Biochemist: The target is a helix-turn-helix protein from Bacillaceae: MNVINISKGQAKTLSTIMALQRQGNVCPSYKELSVITGYNVRNVRKQVSDLVEKGVLIKYQMKLDNGRNAPNAYALSEKLRMAWEDSFKE

The starting binder is a nanobody, numbered sequentially along its chain: QVQLQESGGGLVQAGGSLRLSCAASGNTDSILVVGWYRQAPGKERELVAGILADGSTNYADSVKGRFTISRDNAKNTVYLQMNSLKPEDTAVYYCAVLPLSGRLNFGKFDYWGQGTQVTVSS

The predicted pose of the binder on its target:
Amino acid sequence: MNVINISKGQAKTLSTIMALQRQGNVCPSYKELSVITGYNVRNVRKQVSDLVEKGVLIKYQMKLDNGRNAPNAYALSEKLRMAWEDSFKE
Amino acid sequence: QVQLQESGGGLVQAGGSLRLSCAASGNTDSILVVGWYRQAPGKERELVAGILADGSTNYADSVKGRFTISRDNAKNTVYLQMNSLKPEDTAVYYCAVLPLSGRLNFGKFDYWGQGTQVTVSS
Repeated sequence: MNVINISKGQAKTLSTIMALQRQGNVCPSYKELSVITGYNVRNVRKQVSDLVEKGVLIKYQMKLDNGRNAPNAYALSEKLRMAWEDSFKE
Repeated sequence: QVQLQESGGGLVQAGGSLRLSCAASGNTDSILVVGWYRQAPGKERELVAGILADGSTNYADSVKGRFTISRDNAKNTVYLQMNSLKPEDTAVYYCAVLPLSGRLNFGKFDYWGQGTQVTVSS
């Protein structure tokens, strides 16, 4: 399956996550994403959740050295990579 | 909008190497995939190599082990290193981009360069 539908807000938030990873920030907070994208924190949280549910992103829960939660880490999903790999078989 | 400029093509003897470059300008933060396509005379364009935004790469079977795609984020440039070239690799090579958009269609790239000719003589 070579097509995945995402919303405009989901696309902008995903682009922001990927750009931050290229700059070395693999754990952007929802507030950081909110400031950059212009969407409020509630919208960003939902966009990320929807991207995870659609199988575009994987979210990893991160911990500080003291055991408290840190901002999540993100990666492109295996499902998305498989869809991209399938485009080469045609 | 993304604008693409290929370079590095030329004439090379069989067994030789070339490195193609694809310089991207414009809204490069929204790129999901950069792909290299080639089109030989009288044939359809074929996808030969691609690099995903997370750095993962893929190749057509016909070029695996010989071609390597890589990216220099600081220069917004993607490279295709072509080794062990064969006469059947002769084609115009195109750089293409799939942007992050509301519809992620891996079968249809939206932005294309003008192409660079690669000719491999026996």

Structural biologist: The structures and binding outcomes here are all predictions, with no measured affinities behind them.

Biochemist: What does Leu100→Thr in the binder's CDR3 do?

Structural biologist: It is computed to be favorable, and this variant becomes the parent. Leucine lies against the target's helical Leu14 and Ser15; threonine keeps both and adds Met18. The binder's Leu32 also reaches Met18, while its Phe106 loses nonpolar contact with target Asn2. A shorter side chain, branched next to the backbone, may sit more snugly against this helix.

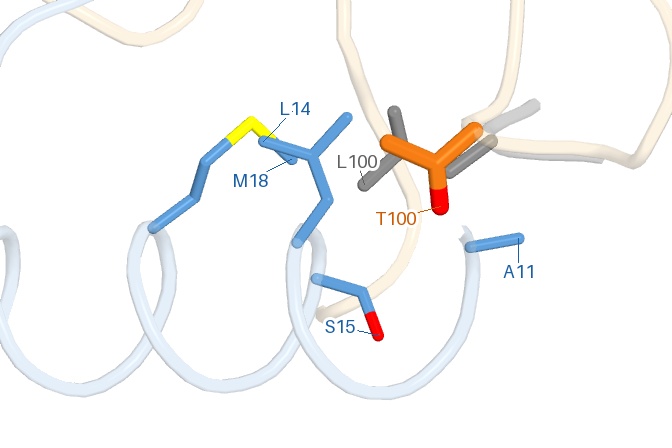
Leu100→Thr beside Ala11, Leu14, Ser15 and Met18, with the old side chain gray, the new one orange and target residues blue. Throughout, dashed lines are the polar contacts of just the one model drawn; only those that persist from model to model count as bonds in the text.

Biochemist: And its neighbor, Ser101→Gly?

Structural biologist: That variant is less likely to bind, by the model, so serine stays. Either residue only grazes the target's Ile6 and Ala11. Elsewhere, binder Leu47 gains target Ser87 and binder Asn73 loses target Arg22. The local contacts offer no explanation, though glycine could make the loop too flexible.

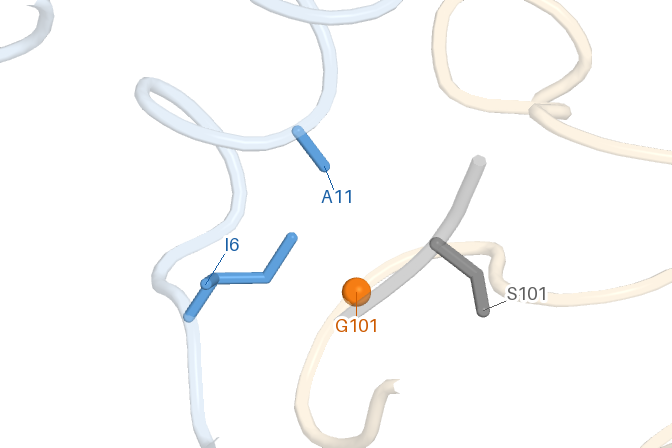
Ser101→Gly with the target's Ile6 and Ala11.

Biochemist: What about Arg103→Met, also in CDR3?

Structural biologist: The prediction is essentially unchanged, and the parent keeps arginine. Both side chains rest against Val3 in a strand of the target. That suggests the hydrocarbon stretch they share is what serves here, and the positive charge is dispensable.

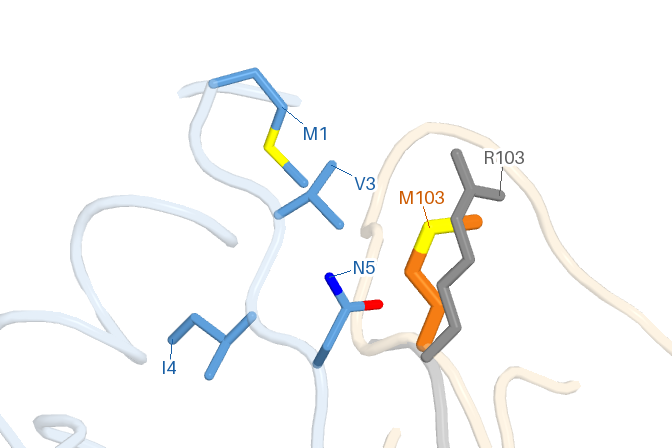
Arg103→Met near the target's Met1, Val3, Ile4 and Asn5.

Biochemist: How does Thr100→Arg fare?

Structural biologist: It is computed to be about neutral, so threonine remains. Arginine gives up the target's Leu14, Ser15 and Met18 and finds no stable partner. CDR1 rearranges its contacts: Asp29 forms a salt bridge with target Lys12 while losing Ala19 and a backbone hydrogen bond to Arg22, and Ser30 meets target Ala11. Binder Leu52 also leaves target Leu76. The gains may offset the losses.

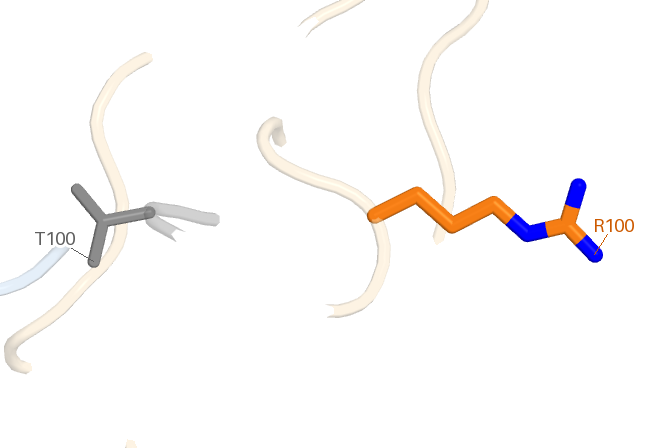
Thr100→Arg, with the old binder laid onto the new pose and no target residue close enough to draw.

Biochemist: Further along CDR3, what happens with Phe106→Val?

Structural biologist: The mutation is computed to be unfavorable and is dropped. Phenylalanine nestles against the target's Leu80, Ala83 and Trp84, and its backbone hydrogen-bonds to that of Asn2. Valine reaches the same hydrophobic patch but loses the bond, and binder Leu32 and Thr100 both lose target Met18. Valine is probably too small to fill the patch while holding the backbone in place.

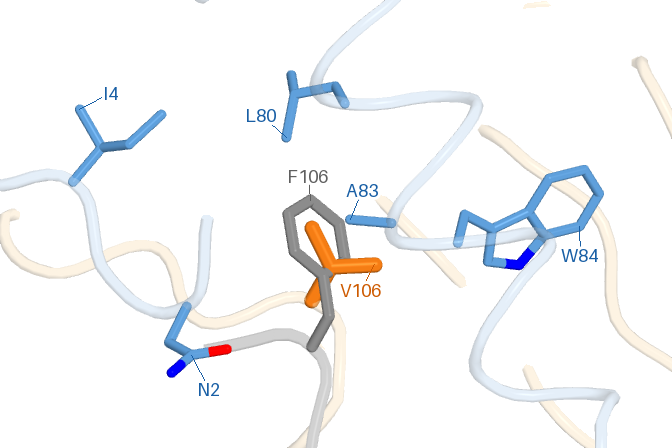
Phe106→Val among the target's Asn2, Ile4, Leu80, Ala83 and Trp84.

Biochemist: Take Leu32→Phe in CDR1 together with Gly50→Glu in CDR2.

Structural biologist: This variant is far less likely to bind, by the model, and neither mutation is kept. In the parent, Leu32 touches target Met18, and Gly50 lies at the fringe of target Trp84 and Phe88. The variant cannot be placed reliably, so its contacts are unknown. A bulkier ring could crowd Met18, or glutamate could force a charge against the aromatics; the pair doesn't distinguish these.

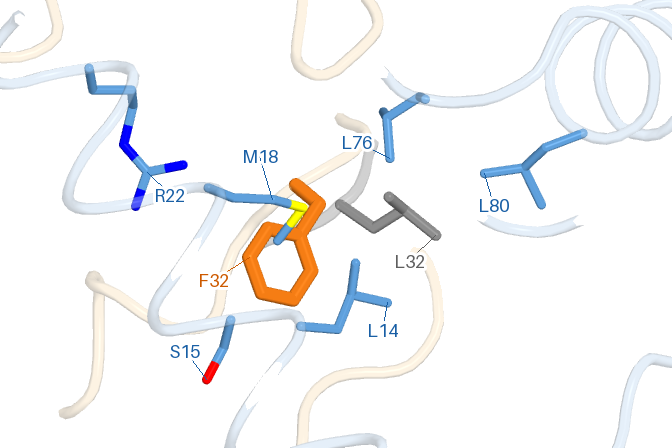
Leu32→Phe, with the variant laid onto the earlier design's pose, near the target's Leu14, Ser15, Met18, Arg22, Leu76 and Leu80.

Biochemist: What of Thr28→Lys in CDR1 with Asn105→Ile in CDR3?

Structural biologist: Together they are computed to be strongly unfavorable, and the parent stands. Thr28 skims the target's Arg22 and Asn105 rests on its Val3, but the variant has no trustworthy binding geometry. Lysine might repel Arg22, or isoleucine might distort the loop. I can't assign the loss to either.

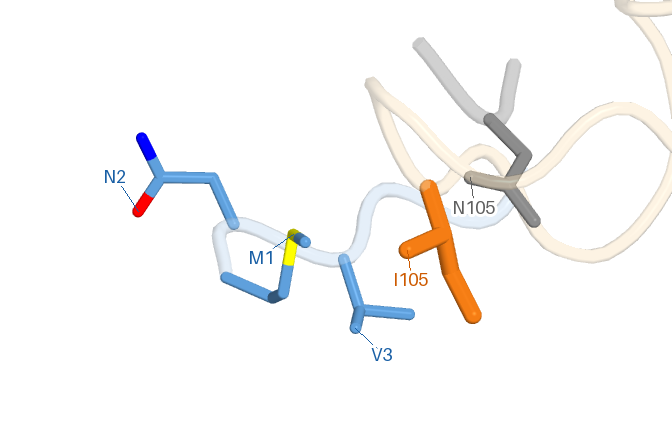
Asn105→Ile beside the target's Met1, Asn2 and Val3.

Biochemist: Does Leu104→Ile in CDR3 make a difference?

Structural biologist: By the model it is more likely to bind, and it becomes the parent. Both residues share a backbone hydrogen bond with target Ile4 and lean on Ile6, so the contacts don't explain the gain. Isoleucine's beta branch favors an extended backbone, which plausibly suits pairing with the target's strand.

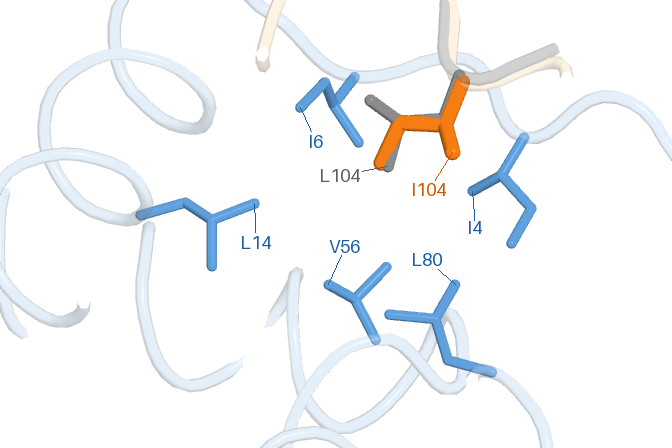
Leu104→Ile among the target's Ile4, Ile6, Leu14, Val56 and Leu80.

Biochemist: And Gly102→Glu in the same loop?

Structural biologist: This is computed to be favorable and is carried forward. Glutamate preserves glycine's backbone hydrogen bond with target Ile6 and adds contact with Lys8. The opposite charges may help, although no salt bridge is predicted. Elsewhere, binder Arg71 gains target Arg22 as Asp29 loses its salt bridge there, Thr100 trades target Met18 for Ala11, and Ile104 eases off target Ile6. The benefit may therefore extend beyond Lys8.

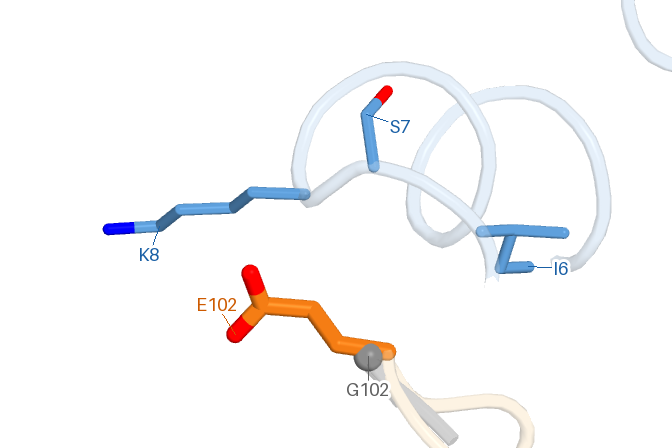
Gly102→Glu alongside the target's Ile6, Ser7 and Lys8.

Biochemist: In CDR2, what comes of Ala53→Val?

Structural biologist: The variant is less likely to bind, by the model, so alanine is retained. Alanine touches target Met18, and valine extends to Arg22 as well. Binder Asp29 regains its salt bridge with Arg22 but loses its backbone hydrogen bond to it, and binder Arg71 loses touch with it. The extra bulk seems to disturb the arrangement around that arginine.

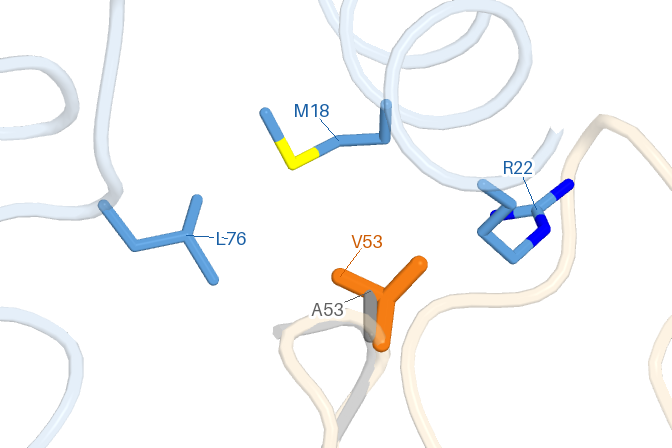
Ala53→Val near the target's Met18, Arg22 and Leu76.

Biochemist: How about Thr100→Ile and Gly107→Asn, both in CDR3?

Structural biologist: The combination is computed to be favorable, giving a new parent. Isoleucine meets the same target residues as threonine: Ala11, Leu14 and Ser15. Gly107 brushes target Met1, whereas asparagine brushes Asn2 and Ser87. Isoleucine keeps the beta branch and offers more nonpolar surface, and asparagine may restrain the loop, but either could be responsible.

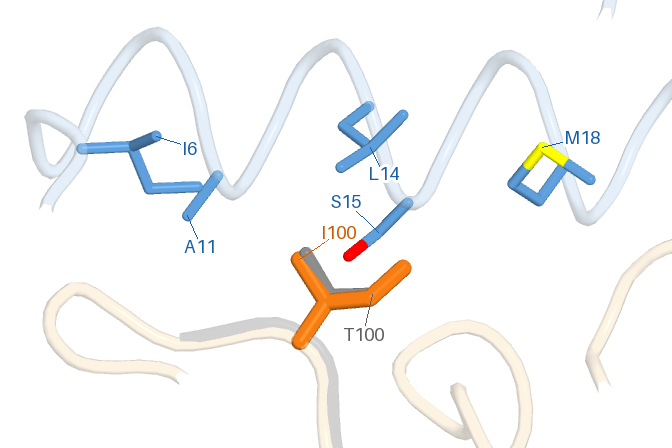
Thr100→Ile with the target's Ile6, Ala11, Leu14, Ser15 and Met18.

Biochemist: What happens with Ile104→Gly?

Structural biologist: It is much less likely to bind, by the model, and isoleucine stays. The parent's backbone here bonds to target Ile4, while the variant yields no dependable complex. Glycine could make that bond in principle, so I infer that the side chain helps hold the strand in shape, and perhaps shields the bond from water.

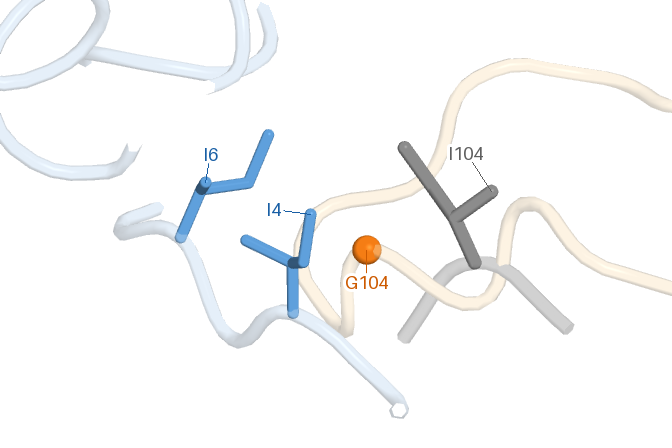
Ile104→Gly beside the target's Ile4 and Ile6.

Biochemist: And Ala53→Ser paired with Asn107→Phe?

Structural biologist: The computed outcome hardly moves, so neither is adopted. Serine touches target Met18 as alanine does. Phenylalanine makes fuller contact with target Ser87 than asparagine, and binder Ile100 gains Met18. Both mutations may be tolerated, or their effects may cancel; the added contact brings no net benefit.

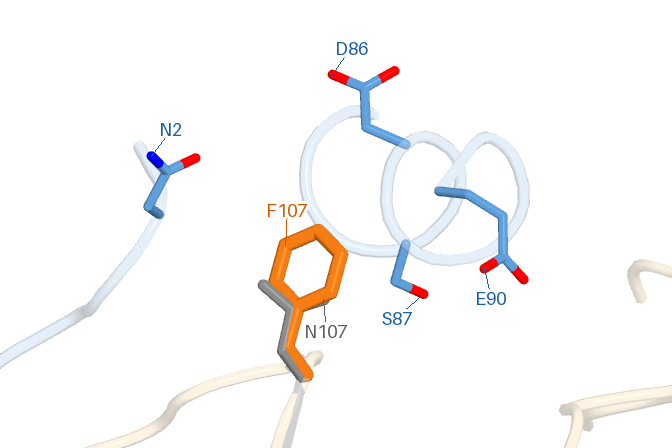
Asn107→Phe near the target's Asn2, Asp86, Ser87 and Glu90.

Biochemist: What does Gly50→Asp do in CDR2?

Structural biologist: It is computed to be highly unfavorable and is discarded. Glycine scarcely meets the target's Trp84 and Phe88, whereas aspartate presses against Trp84 and hydrogen-bonds to it. Binder Asn58 loses Phe88, although Asp29, Leu32 and Phe106 pick up the target's Arg22, Leu76 and Ile4, respectively. Burying a carboxylate beside aromatic rings probably costs more than these contacts repay. The earlier result with glutamate here is consistent, though that variant also carried Leu32→Phe.

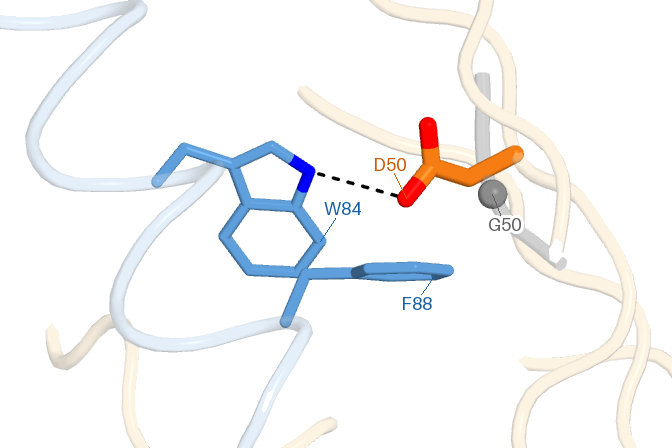
Gly50→Asp against the target's Trp84 and Phe88.

Biochemist: Staying in CDR2, what about Ser56→Asn with Tyr59→Trp?

Structural biologist: The variant is about as likely to bind as the parent, by the model, and isn't taken forward. Serine lightly touches target Arg81 and Trp84, while asparagine settles against Arg81. Both aromatics at binder position 59 only skirt target Phe88. These positions look peripheral, which may explain the lack of effect.

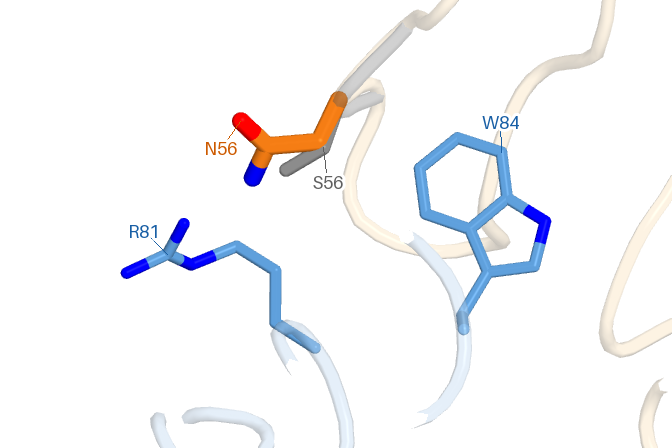
Ser56→Asn beside the target's Arg81 and Trp84.

Biochemist: How does Val33→Leu in CDR1 turn out?

Structural biologist: The mutation is computed to be unfavorable, leaving valine in place. Both residues contact target Trp84, and binder Ile100 even gains target Met18, so no lost contact accounts for it. The longer leucine may simply fit less comfortably against the indole ring.

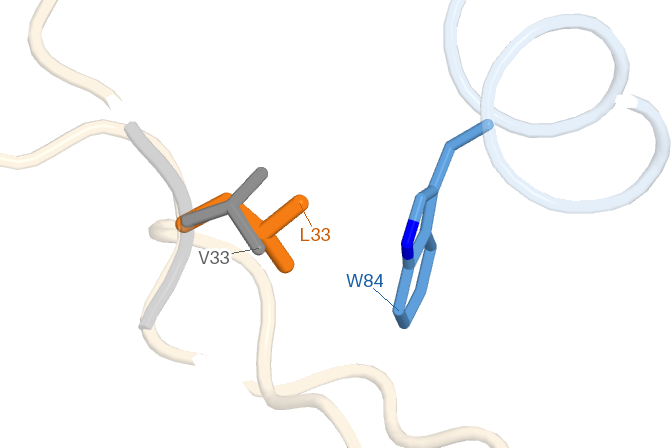
Val33→Leu against the target's Trp84.

Biochemist: And Phe106→Tyr?

Structural biologist: By the model, this variant is less likely to bind, and phenylalanine is kept. Tyrosine still contacts the target's Leu80, Ala83 and Trp84 and adds a hydrogen bond to the backbone of Leu80, but the backbone bond with Asn2 disappears. Accommodating the hydroxyl may shift the residue enough to break that pairing.

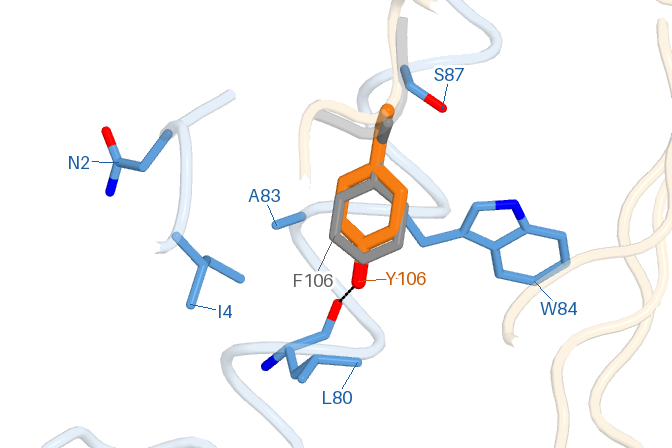
Phe106→Tyr among the target's Asn2, Ile4, Leu80, Ala83, Trp84 and Ser87.

Biochemist: What about Phe106→Thr?

Structural biologist: That is computed to be very unfavorable, so the parent is unchanged. Threonine retains the target's Ala83 and Trp84 but loses Leu80 and the Asn2 backbone bond. New contacts from binder Leu32 and Asp54 to target Leu76, and from Leu47 to target Ser87, don't compensate. Being both small and polar, threonine seems poorly suited to this hydrophobic patch.

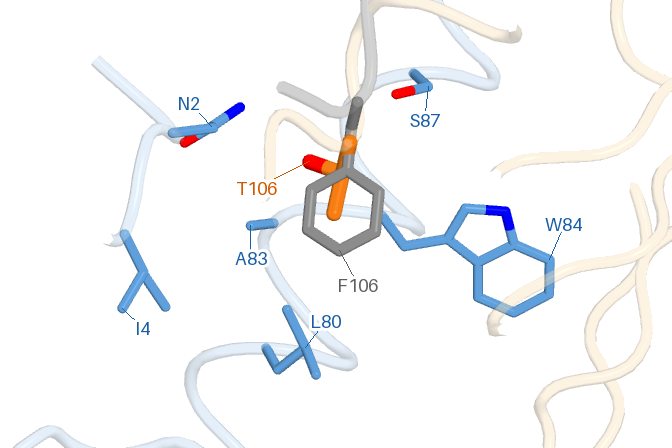
Phe106→Thr with the target's Asn2, Ile4, Leu80, Ala83, Trp84 and Ser87.

Biochemist: What do Tyr59→Trp and Ile100→Leu do together?

Structural biologist: They make the design less likely to bind, by the model, and neither is retained. Tryptophan, like tyrosine, stays at the margin of target Phe88. Leucine keeps the target's Leu14 and Ser15 but loses Ala11. I suspect position 100, since Tyr59→Trp appeared in a neutral pair and threonine also outdid leucine, but this variant doesn't isolate it.

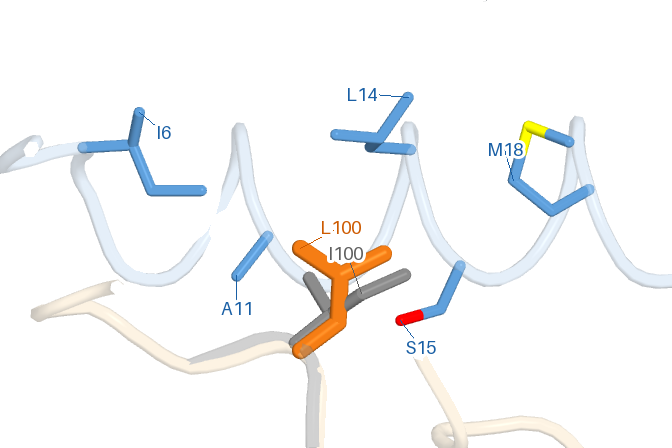
Ile100→Leu near the target's Ile6, Ala11, Leu14, Ser15 and Met18.

Biochemist: Which design comes out best overall?

Structural biologist: The one carrying Leu100→Ile, Gly102→Glu, Leu104→Ile and Gly107→Asn, all in CDR3. By the model it is far more likely to bind than the starting nanobody, and its interface is confidently predicted.

Its sequence is: QVQLQESGGGLVQAGGSLRLSCAASGNTDSILVVGWYRQAPGKERELVAGILADGSTNYADSVKGRFTISRDNAKNTVYLQMNSLKPEDTAVYYCAVLPISERINFNKFDYWGQGTQVTVSS

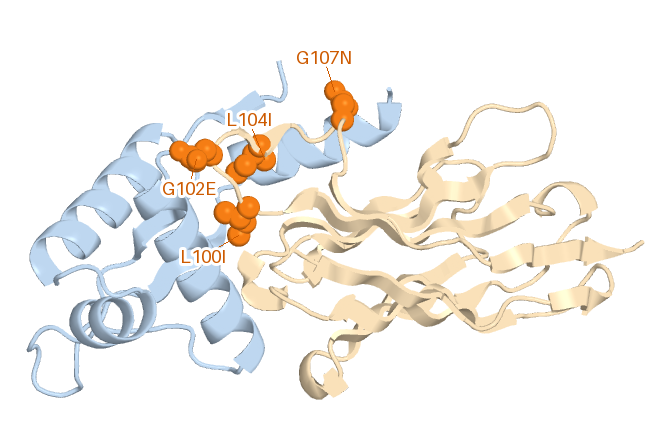
The whole final complex, with the target pale blue, the binder pale orange and side chains that differ from the start as orange spheres.

Biochemist: So what does this target want from a binder?

Structural biologist: The predictions favor a CDR3 that pairs with the target's N-terminal strand, with backbone bonds from binder positions 102, 104 and 106 to Ile6, Ile4 and Asn2. They prefer glutamate at 102 beside target Lys8, isoleucine at 104, and phenylalanine at 106 against target Leu80, Ala83 and Trp84. At 100, a beta-branched residue appears to suit the target's Ala11, Leu14 and Ser15 better than leucine, although arginine matches threonine with different contacts.

Around target Trp84, the model favors compact Val33 and Gly50, with Leu52 and Asn58 also touching the ring. Small Ala53 suits target Met18. Binder Asp54 forms a salt bridge with target Arg81, while Thr28, Asp29, Arg71 and Asn73 surround target Arg22.

The predictions argue against an acid at binder position 50, glycine at 101 or 104, extra bulk at 33, valine at 53, and a smaller or hydroxyl-bearing residue at 106. An added contact or hydrogen bond is no guarantee of a computed gain, especially if it buries a charge or disrupts the backbone pairing.